# Reshaping a minibinder for a putative L-PSP family endoribonuclease

Our target was a putative L-PSP family endoribonuclease from Sordariomycetes.

Target sequence: MTSPNGTPYFRPSTFAQGLANYPHARLVPSSSSSSPTPGPKTLFISGTSSRRGDGTYAGCTTDPTTGEHKLDVRAQTAAVLENIGAIIQGASNGTAGLEAVADATVFLTDIRGDYAGMNEEWNRVWPDREKAPARTCVQVAALPNERLNVEIKCTAIIWEGVAPEKS

Starting binder sequence: SEEELDEKKLKKAQKAIKKLKKKLKKAEGNKEKEEKVEKEGEKVADFVAENLSNESQLKLYRFSYKLWQESGNHAIFLLIVKFRAKMR

All structures and binding outcomes here were computed predictions, and none was measured.

## 1. K31R+L78I

Let's begin with K31R+L78I, in the binder's second and fourth helices, a pair predicted to be helpful. Leu78 had rested against the target's Arg124, and the differently branched Ile78 reached Val125 as well. Lys31 had no stable partner, while Arg31 sat near the like-charged Arg124.

Elsewhere, the binder's Tyr61 lost a hydrogen bond to the target's Gly97 backbone, and its Trp68 lost touch with Ala86. Better nonpolar packing may have outweighed these costs, but we cannot credit either replacement alone. Both entered the baseline, the design on which the next mutant was built.

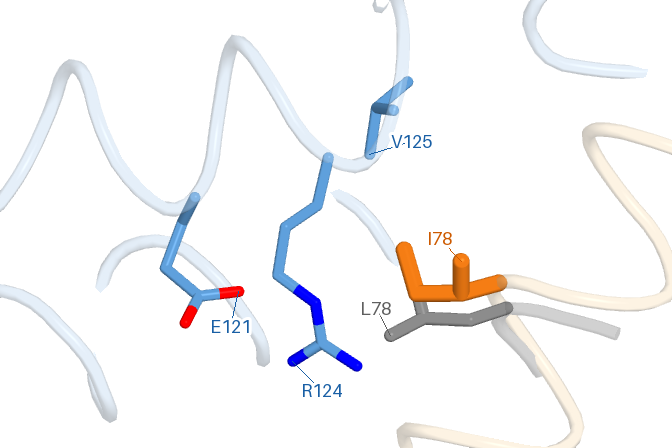
L78I, with the old side chain in gray, the new one in orange, and the target's Glu121, Arg124 and Val125 in blue. Only one of the repeated predictions is pictured each time, with dashes for its possible hydrogen bonds; some don't hold up in repeat predictions, and the text doesn't count them.

## 2. W68Y+K82R

Next came W68Y+K82R, also predicted to be helpful. In the third helix, Tyr68 preserved the tryptophan's packing against the target's Glu82 and added a hydrogen bond, a natural pairing of hydroxyl and carboxylate. In the fourth, Lys82 had only grazed the target's Arg124 and Pro127, whereas Arg82 lay against both and hydrogen-bonded to the Arg124 backbone.

Either new bond could have contributed, although the binder's Val81 lost contact with the target's Val125. Both replacements were carried forward.

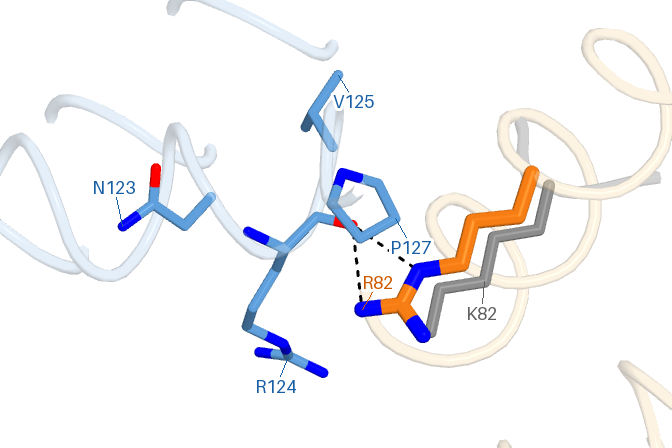
K82R beside the target's Asn123, Arg124, Val125 and Pro127.

## 3. K9R

K9R, in the first helix, was predicted to be harmless, with no real gain. The charge stayed the same, and neither side chain engaged the target consistently. The binder's Asn54 picked up contacts with the target's Pro164 and Glu165, to no evident benefit. The baseline kept Lys9.

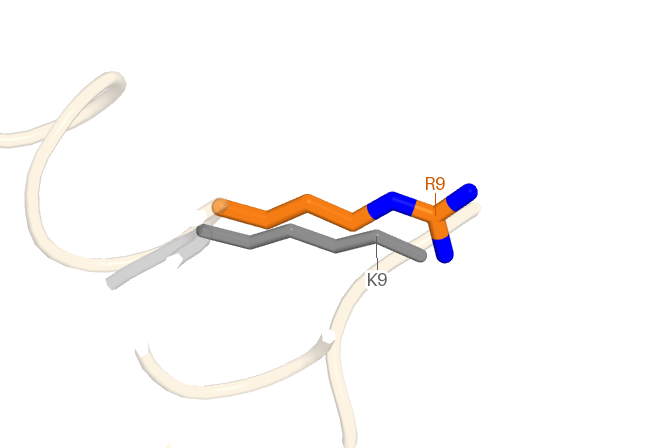
K9R, with no target residue near enough to be drawn.

## 4. H74R+F77Q+R84W

For H74R+F77Q+R84W, all in the fourth helix, the prediction was very harmful. Consider what was removed. His74 had hydrogen-bonded to the target's Glu82 and Glu121, Phe77 had nestled against Leu81, Glu82 and Leu98, and Arg84 had bonded to the Thr95 backbone while forming a salt bridge with Glu99.

The mutant could not be placed reliably on the target, so we have no new contacts to inspect. Losing nonpolar packing and a charge pair together was plausibly too much. It was discarded.

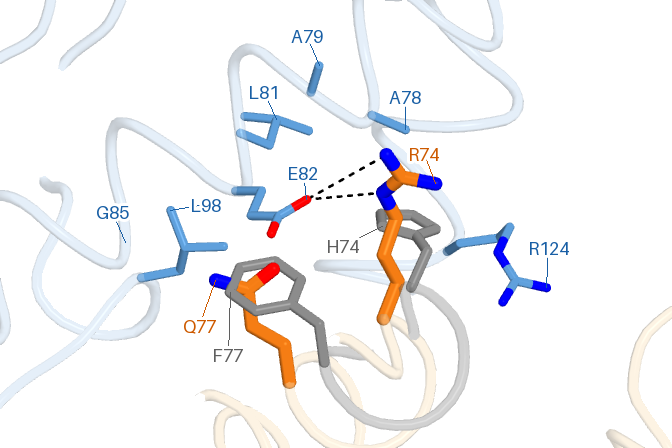
H74R+F77Q among target residues including Ala78, Leu81, Glu82 and Leu98.

## 5. E3Q+R62L+H74L

E3Q+R62L+H74L was predicted to be severely harmful and was dropped. Glu3, in the first helix, had no lasting contact. But Arg62, in the third, had hydrogen-bonded to the backbone of the target's loop at Asn93 and Gly94, and His74 had engaged two target glutamates. Leucine side chains cannot make such bonds, which may be why no dependable binding arrangement emerged.

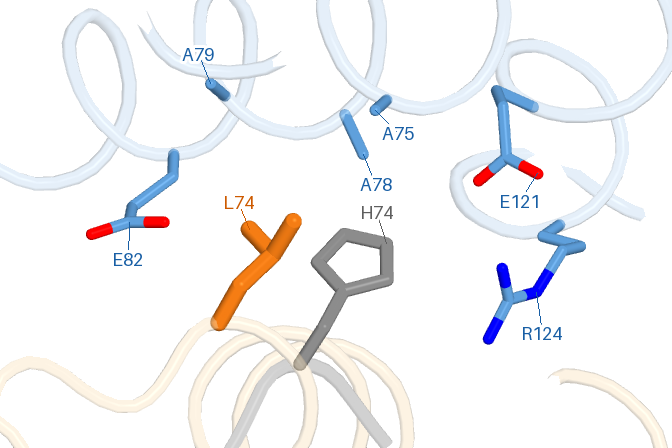
H74L near the target's Ala78, Glu82, Glu121 and Arg124.

## 6. A85P

A single replacement, A85P, was predicted to be very harmful. Ala85, late in the fourth helix, had made a backbone hydrogen bond with the target's Lys131. With proline, the binder's position became uncertain. Proline lacks an amide hydrogen and constrains the backbone, so it probably distorted this end of the helix, right beside Arg84. Alanine stayed.

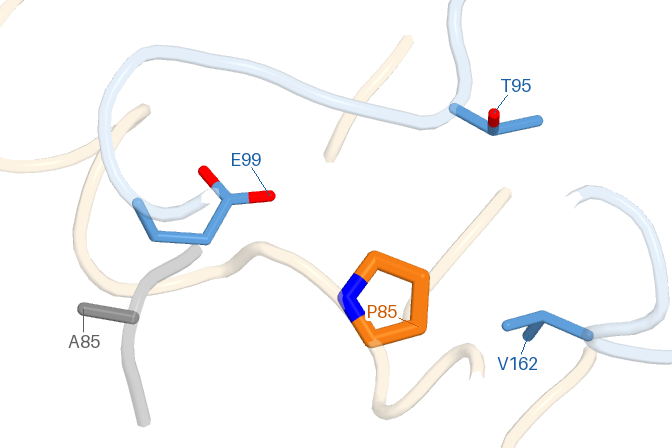
A85P laid onto the earlier design's pose, with the target's Thr95, Glu99 and Val162.

## 7. E55L+L58V+Y68D

Now to the third helix, where E55L+L58V+Y68D was predicted to be highly harmful. Glu55 had touched the target's Pro164, Leu58 its Thr95, and Tyr68 its Glu82. The mutant gave no trustworthy complex and was set aside. Aspartate may have been repelled by Glu82, and valine may have fallen short of Thr95, but we cannot separate these effects.

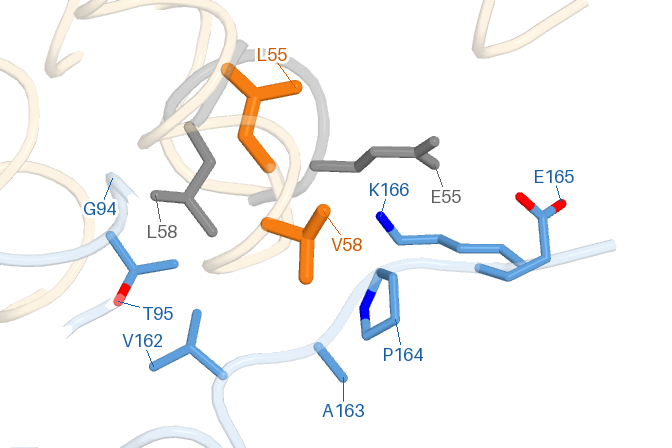
E55L+L58V laid onto the earlier design's pose, near the target's Gly94, Thr95 and Pro164.

## 8. H74R+R82K

H74R+R82K was predicted to be very harmful too, and went no further. It removed the histidine facing the target's glutamates and the arginine bonded to its Arg124 backbone, leaving the docking unresolved. Earlier designs had tolerated Lys82, so suspicion falls mainly on Arg74. A positive charge sounds attractive near glutamates, but arginine may have been too long for a space that suited a compact ring.

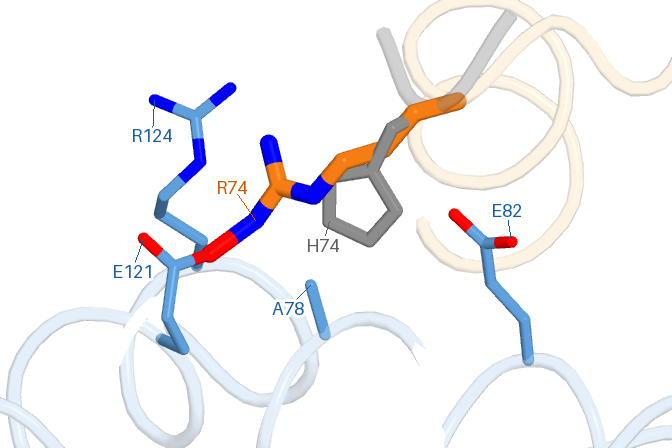
H74R with the target's Ala78, Glu82, Glu121 and Arg124.

## 9. E55D+Y65H+R84M

The prediction for E55D+Y65H+R84M was strongly harmful. In the third helix, Glu55 had leaned on the target's Pro164 and Tyr65 on its Gln89, and both became smaller. At position 84, methionine could not reproduce the salt bridge to the target's Glu99. That loss is a reasonable suspect, although without a credible complex it remains a guess. The baseline stood.

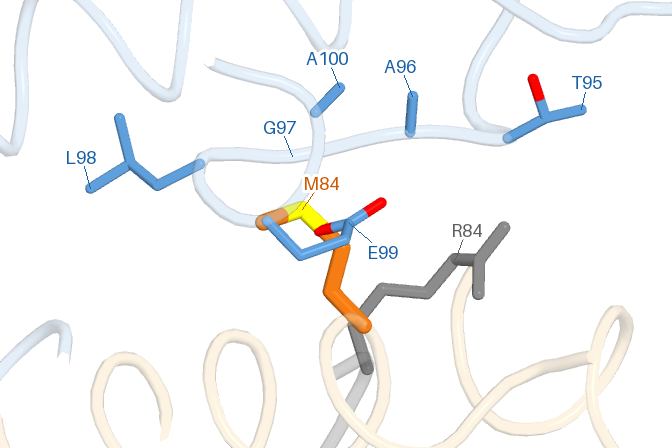
R84M laid onto the earlier design's pose, beside the target's Thr95 through Ala100.

## 10. A45I

A45I, in the second helix, was predicted to be harmless, leaving things about level. Neither alanine nor the bulkier isoleucine held a contact with the target, and the replacement was not kept.

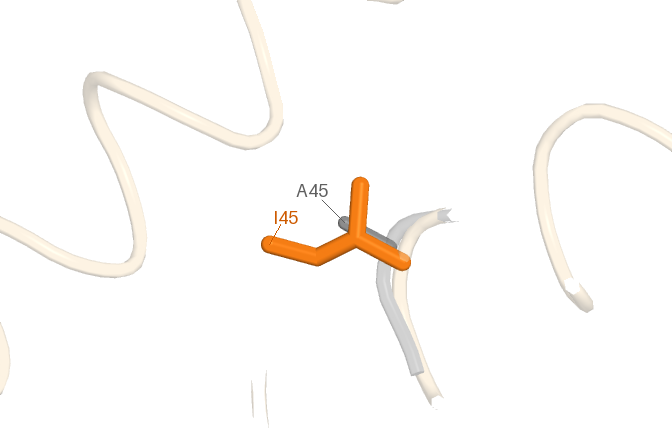
A45I, with no target residue within drawing range.

## 11. I17V+E42D+F83M

I17V+E42D+F83M, spread over the first, second and fourth helices, was predicted to be helpful. None of these positions had a steady partner on the target, before or after. Elsewhere, the binder's Phe77 gained packing against the target's Gly85, and Arg88 against Glu99, while Arg82 lost its packing against Arg124.

Perhaps the helices settled differently, but the contacts do not explain which replacement mattered. All three joined the baseline.

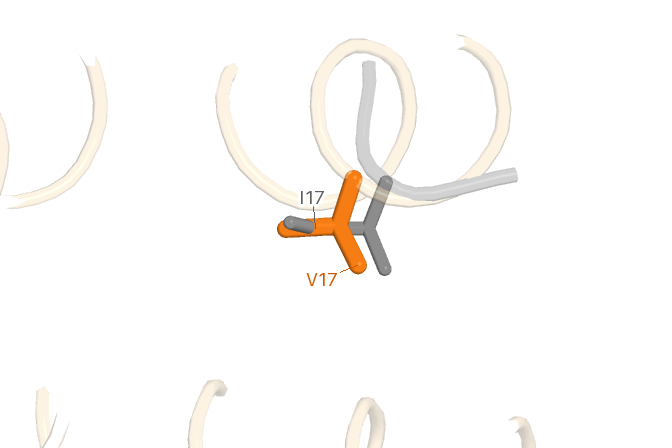
I17V, with no target residue close enough to show.

## 12. L58A+R82E

L58A+R82E was predicted to be severely harmful and was rejected. Leu58 had covered the target's Thr95, and Arg82 had met its Arg124 backbone and Pro127. No convincing placement was found for the mutant. Alanine offers less packing surface, and glutamate cannot donate a hydrogen bond to a backbone carbonyl, so either could have been responsible.

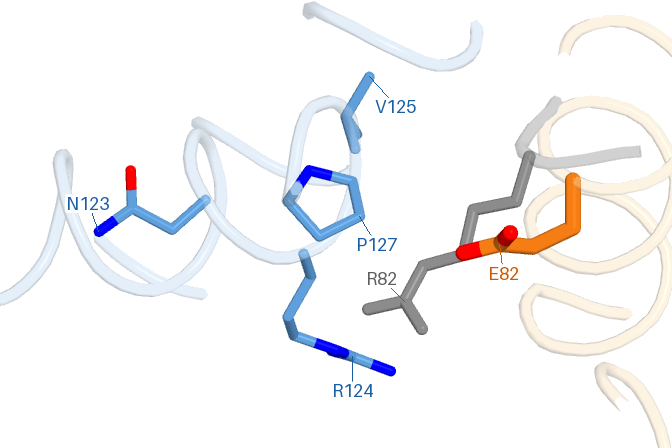
R82E next to the target's Asn123, Arg124, Val125 and Pro127.

## 13. R62A+R82L

What about R62A+R82L? It was predicted to be very harmful. Both arginines had hydrogen-bonded to the target's backbone, Arg62 at Asn93 and Gly94, and Arg82 at Arg124. With nonpolar side chains there, the binder had no well-defined position, suggesting that at least one of these anchors mattered. Both arginines remained.

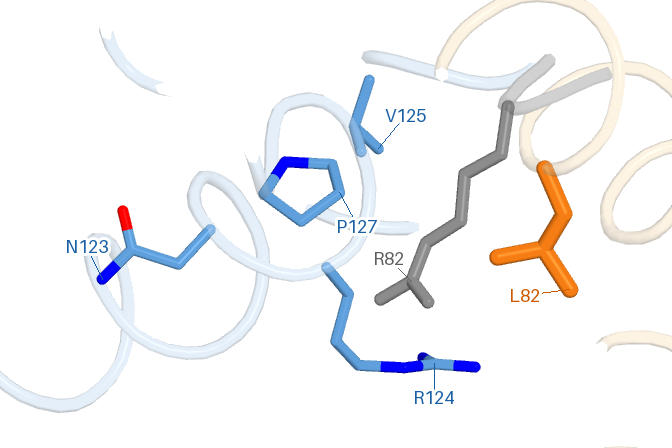
R82L alongside the target's Asn123, Arg124, Val125 and Pro127.

## 14. Q57E+F77M

Q57E+F77M was predicted to be highly harmful. Gln57, in the third helix, had merely brushed the target's Lys166, whereas Phe77 had sat among its Leu81, Glu82, Gly85 and Leu98. Flexible methionine may have been a poor substitute for that flat ring, though the replacement was not tested alone and the modelled complex was unreliable. Neither change survived.

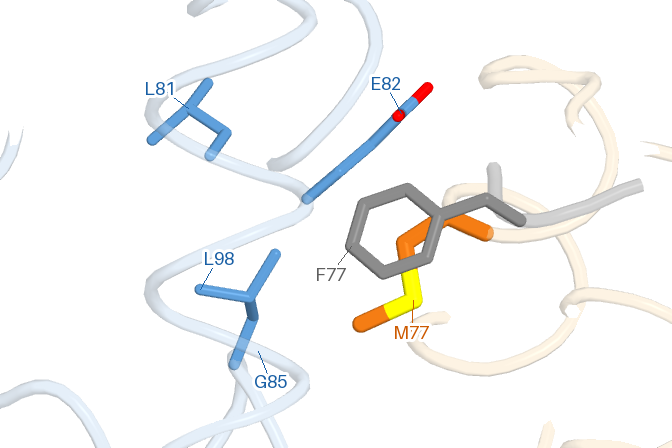
F77M amid the target's Leu81, Glu82, Gly85 and Leu98.

## 15. E38L+Y68E

With E38L+Y68E, the predicted effect was harmful. Leu38, in the second helix, gave up Glu38's salt bridge to the target's Arg124, while the binder's Arg31 gained one to Glu121. Glu68 exchanged tyrosine's packing and hydrogen bond for a negative charge beside the target's Glu82, a likely source of repulsion. The baseline did not change.

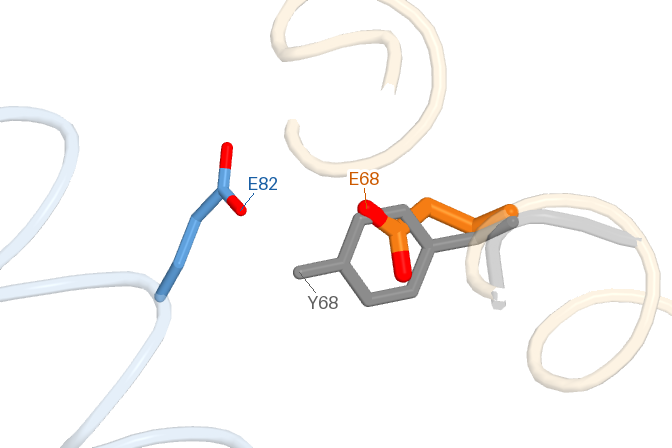
Y68E and the target's Glu82.

## 16. A49L+R88Y

A49L+R88Y was predicted to be very harmful and was left behind. Ala49, in the second helix, had made a backbone hydrogen bond with the target's Lys166, which Leu49 scarcely reached. At the binder's tip, Tyr88 packed against the target's Glu99 and Pro164 but lacked arginine's salt bridge to Glu99. The binder's Phe77 also slipped off Gly85. The added packing apparently could not repay these losses.

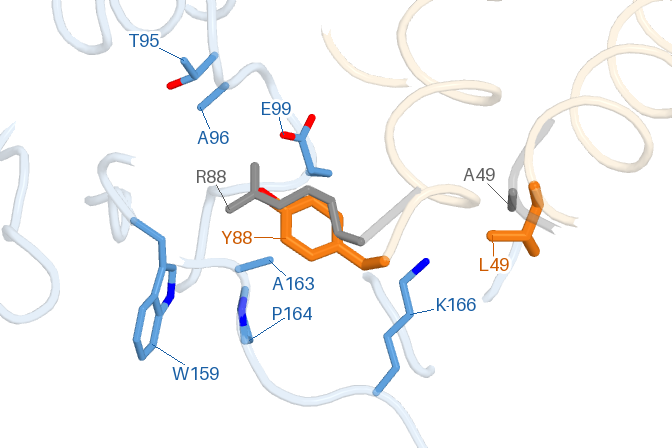
A49L+R88Y with target residues including Glu99, Pro164 and Lys166.

## 17. A45I

A45I returned on the newer baseline, and this time it was predicted to be harmful. Position 45 still had no regular target contact, yet the packing of the binder's Phe77 against Gly85 and Arg88 against Glu99 disappeared. Both had arrived with mutant 11, so the extra bulk may have undone an adjustment that the older baseline never had. Ala45 was retained.

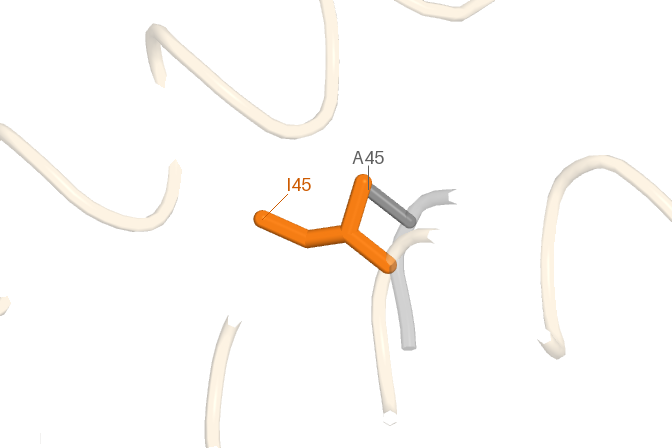
A45I, with no target residue near enough to appear.

## 18. E38L

On its own, E38L was predicted to be helpful, and it was adopted. Leu38 only skimmed the target's Arg124, where glutamate had formed a salt bridge, and the binder's Arg31 again paired with Glu121. Removing a nearby negative charge may have freed Arg31 to do so. Meanwhile, the binder's His74 lost its bond to Glu121, Ile78 its packing against Val125, and Arg88 its packing against Glu99.

Recall that mutant 15 differed from this one only by Y68E, so we can now assign that setback to Glu68.

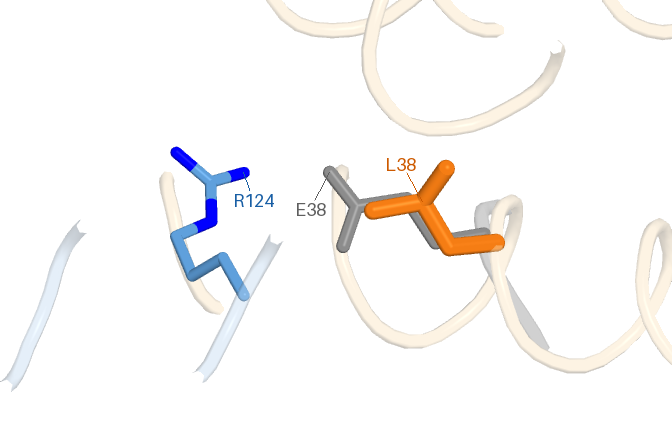
E38L beside the target's Arg124.

## What the predictions favored

Mutant 18 was the best design overall, predicted to bind far better than the start. It carried I17V+K31R+E38L+E42D+W68Y+L78I+K82R+F83M.

Final sequence: SEEELDEKKLKKAQKAVKKLKKKLKKAEGNREKEEKVLKEGDKVADFVAENLSNESQLKLYRFSYKLYQESGNHAIFILIVRMRAKMR

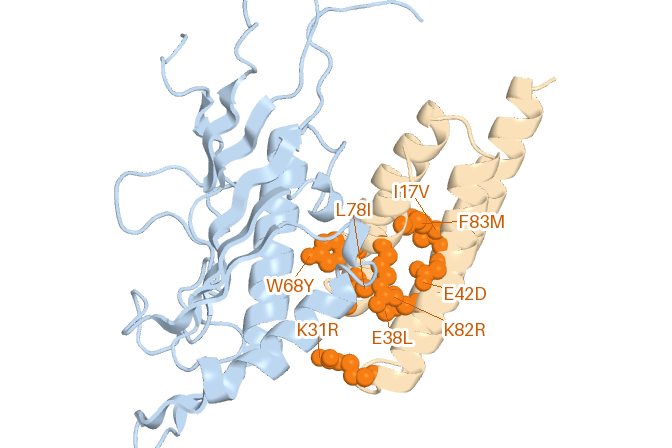
The whole final complex, with the target in pale blue, the binder in pale orange, and side chains that differ from the start as orange spheres.

So what did this target want? The predictions favored an interface carried by the binder's third and fourth helices. Rings faced the target's helical surface: Phe77 against Leu81 and Leu98, Tyr65 against Gln89, and His74 and Tyr68 hydrogen-bonding to Glu82. The binder's Leu58 and Tyr61 covered the loop around Thr95, and its nonpolar Ile78 met Arg124.

They also favored arginines at 62, 82 and 84 to bond with the target's backbone, positive charge at 84 and 88 near Glu99, and leucine at 38, with Arg31 and Glu34 pairing with the target's Glu121 and Arg124. Many of these preferences rested on combined replacements, so hold them loosely.

The predictions disfavored an acid at 68, proline at 85, and mutants that removed His74, Phe77 or the anchoring arginines. Even away from the interface, extra bulk at 45 went from harmless to harmful once the baseline had changed.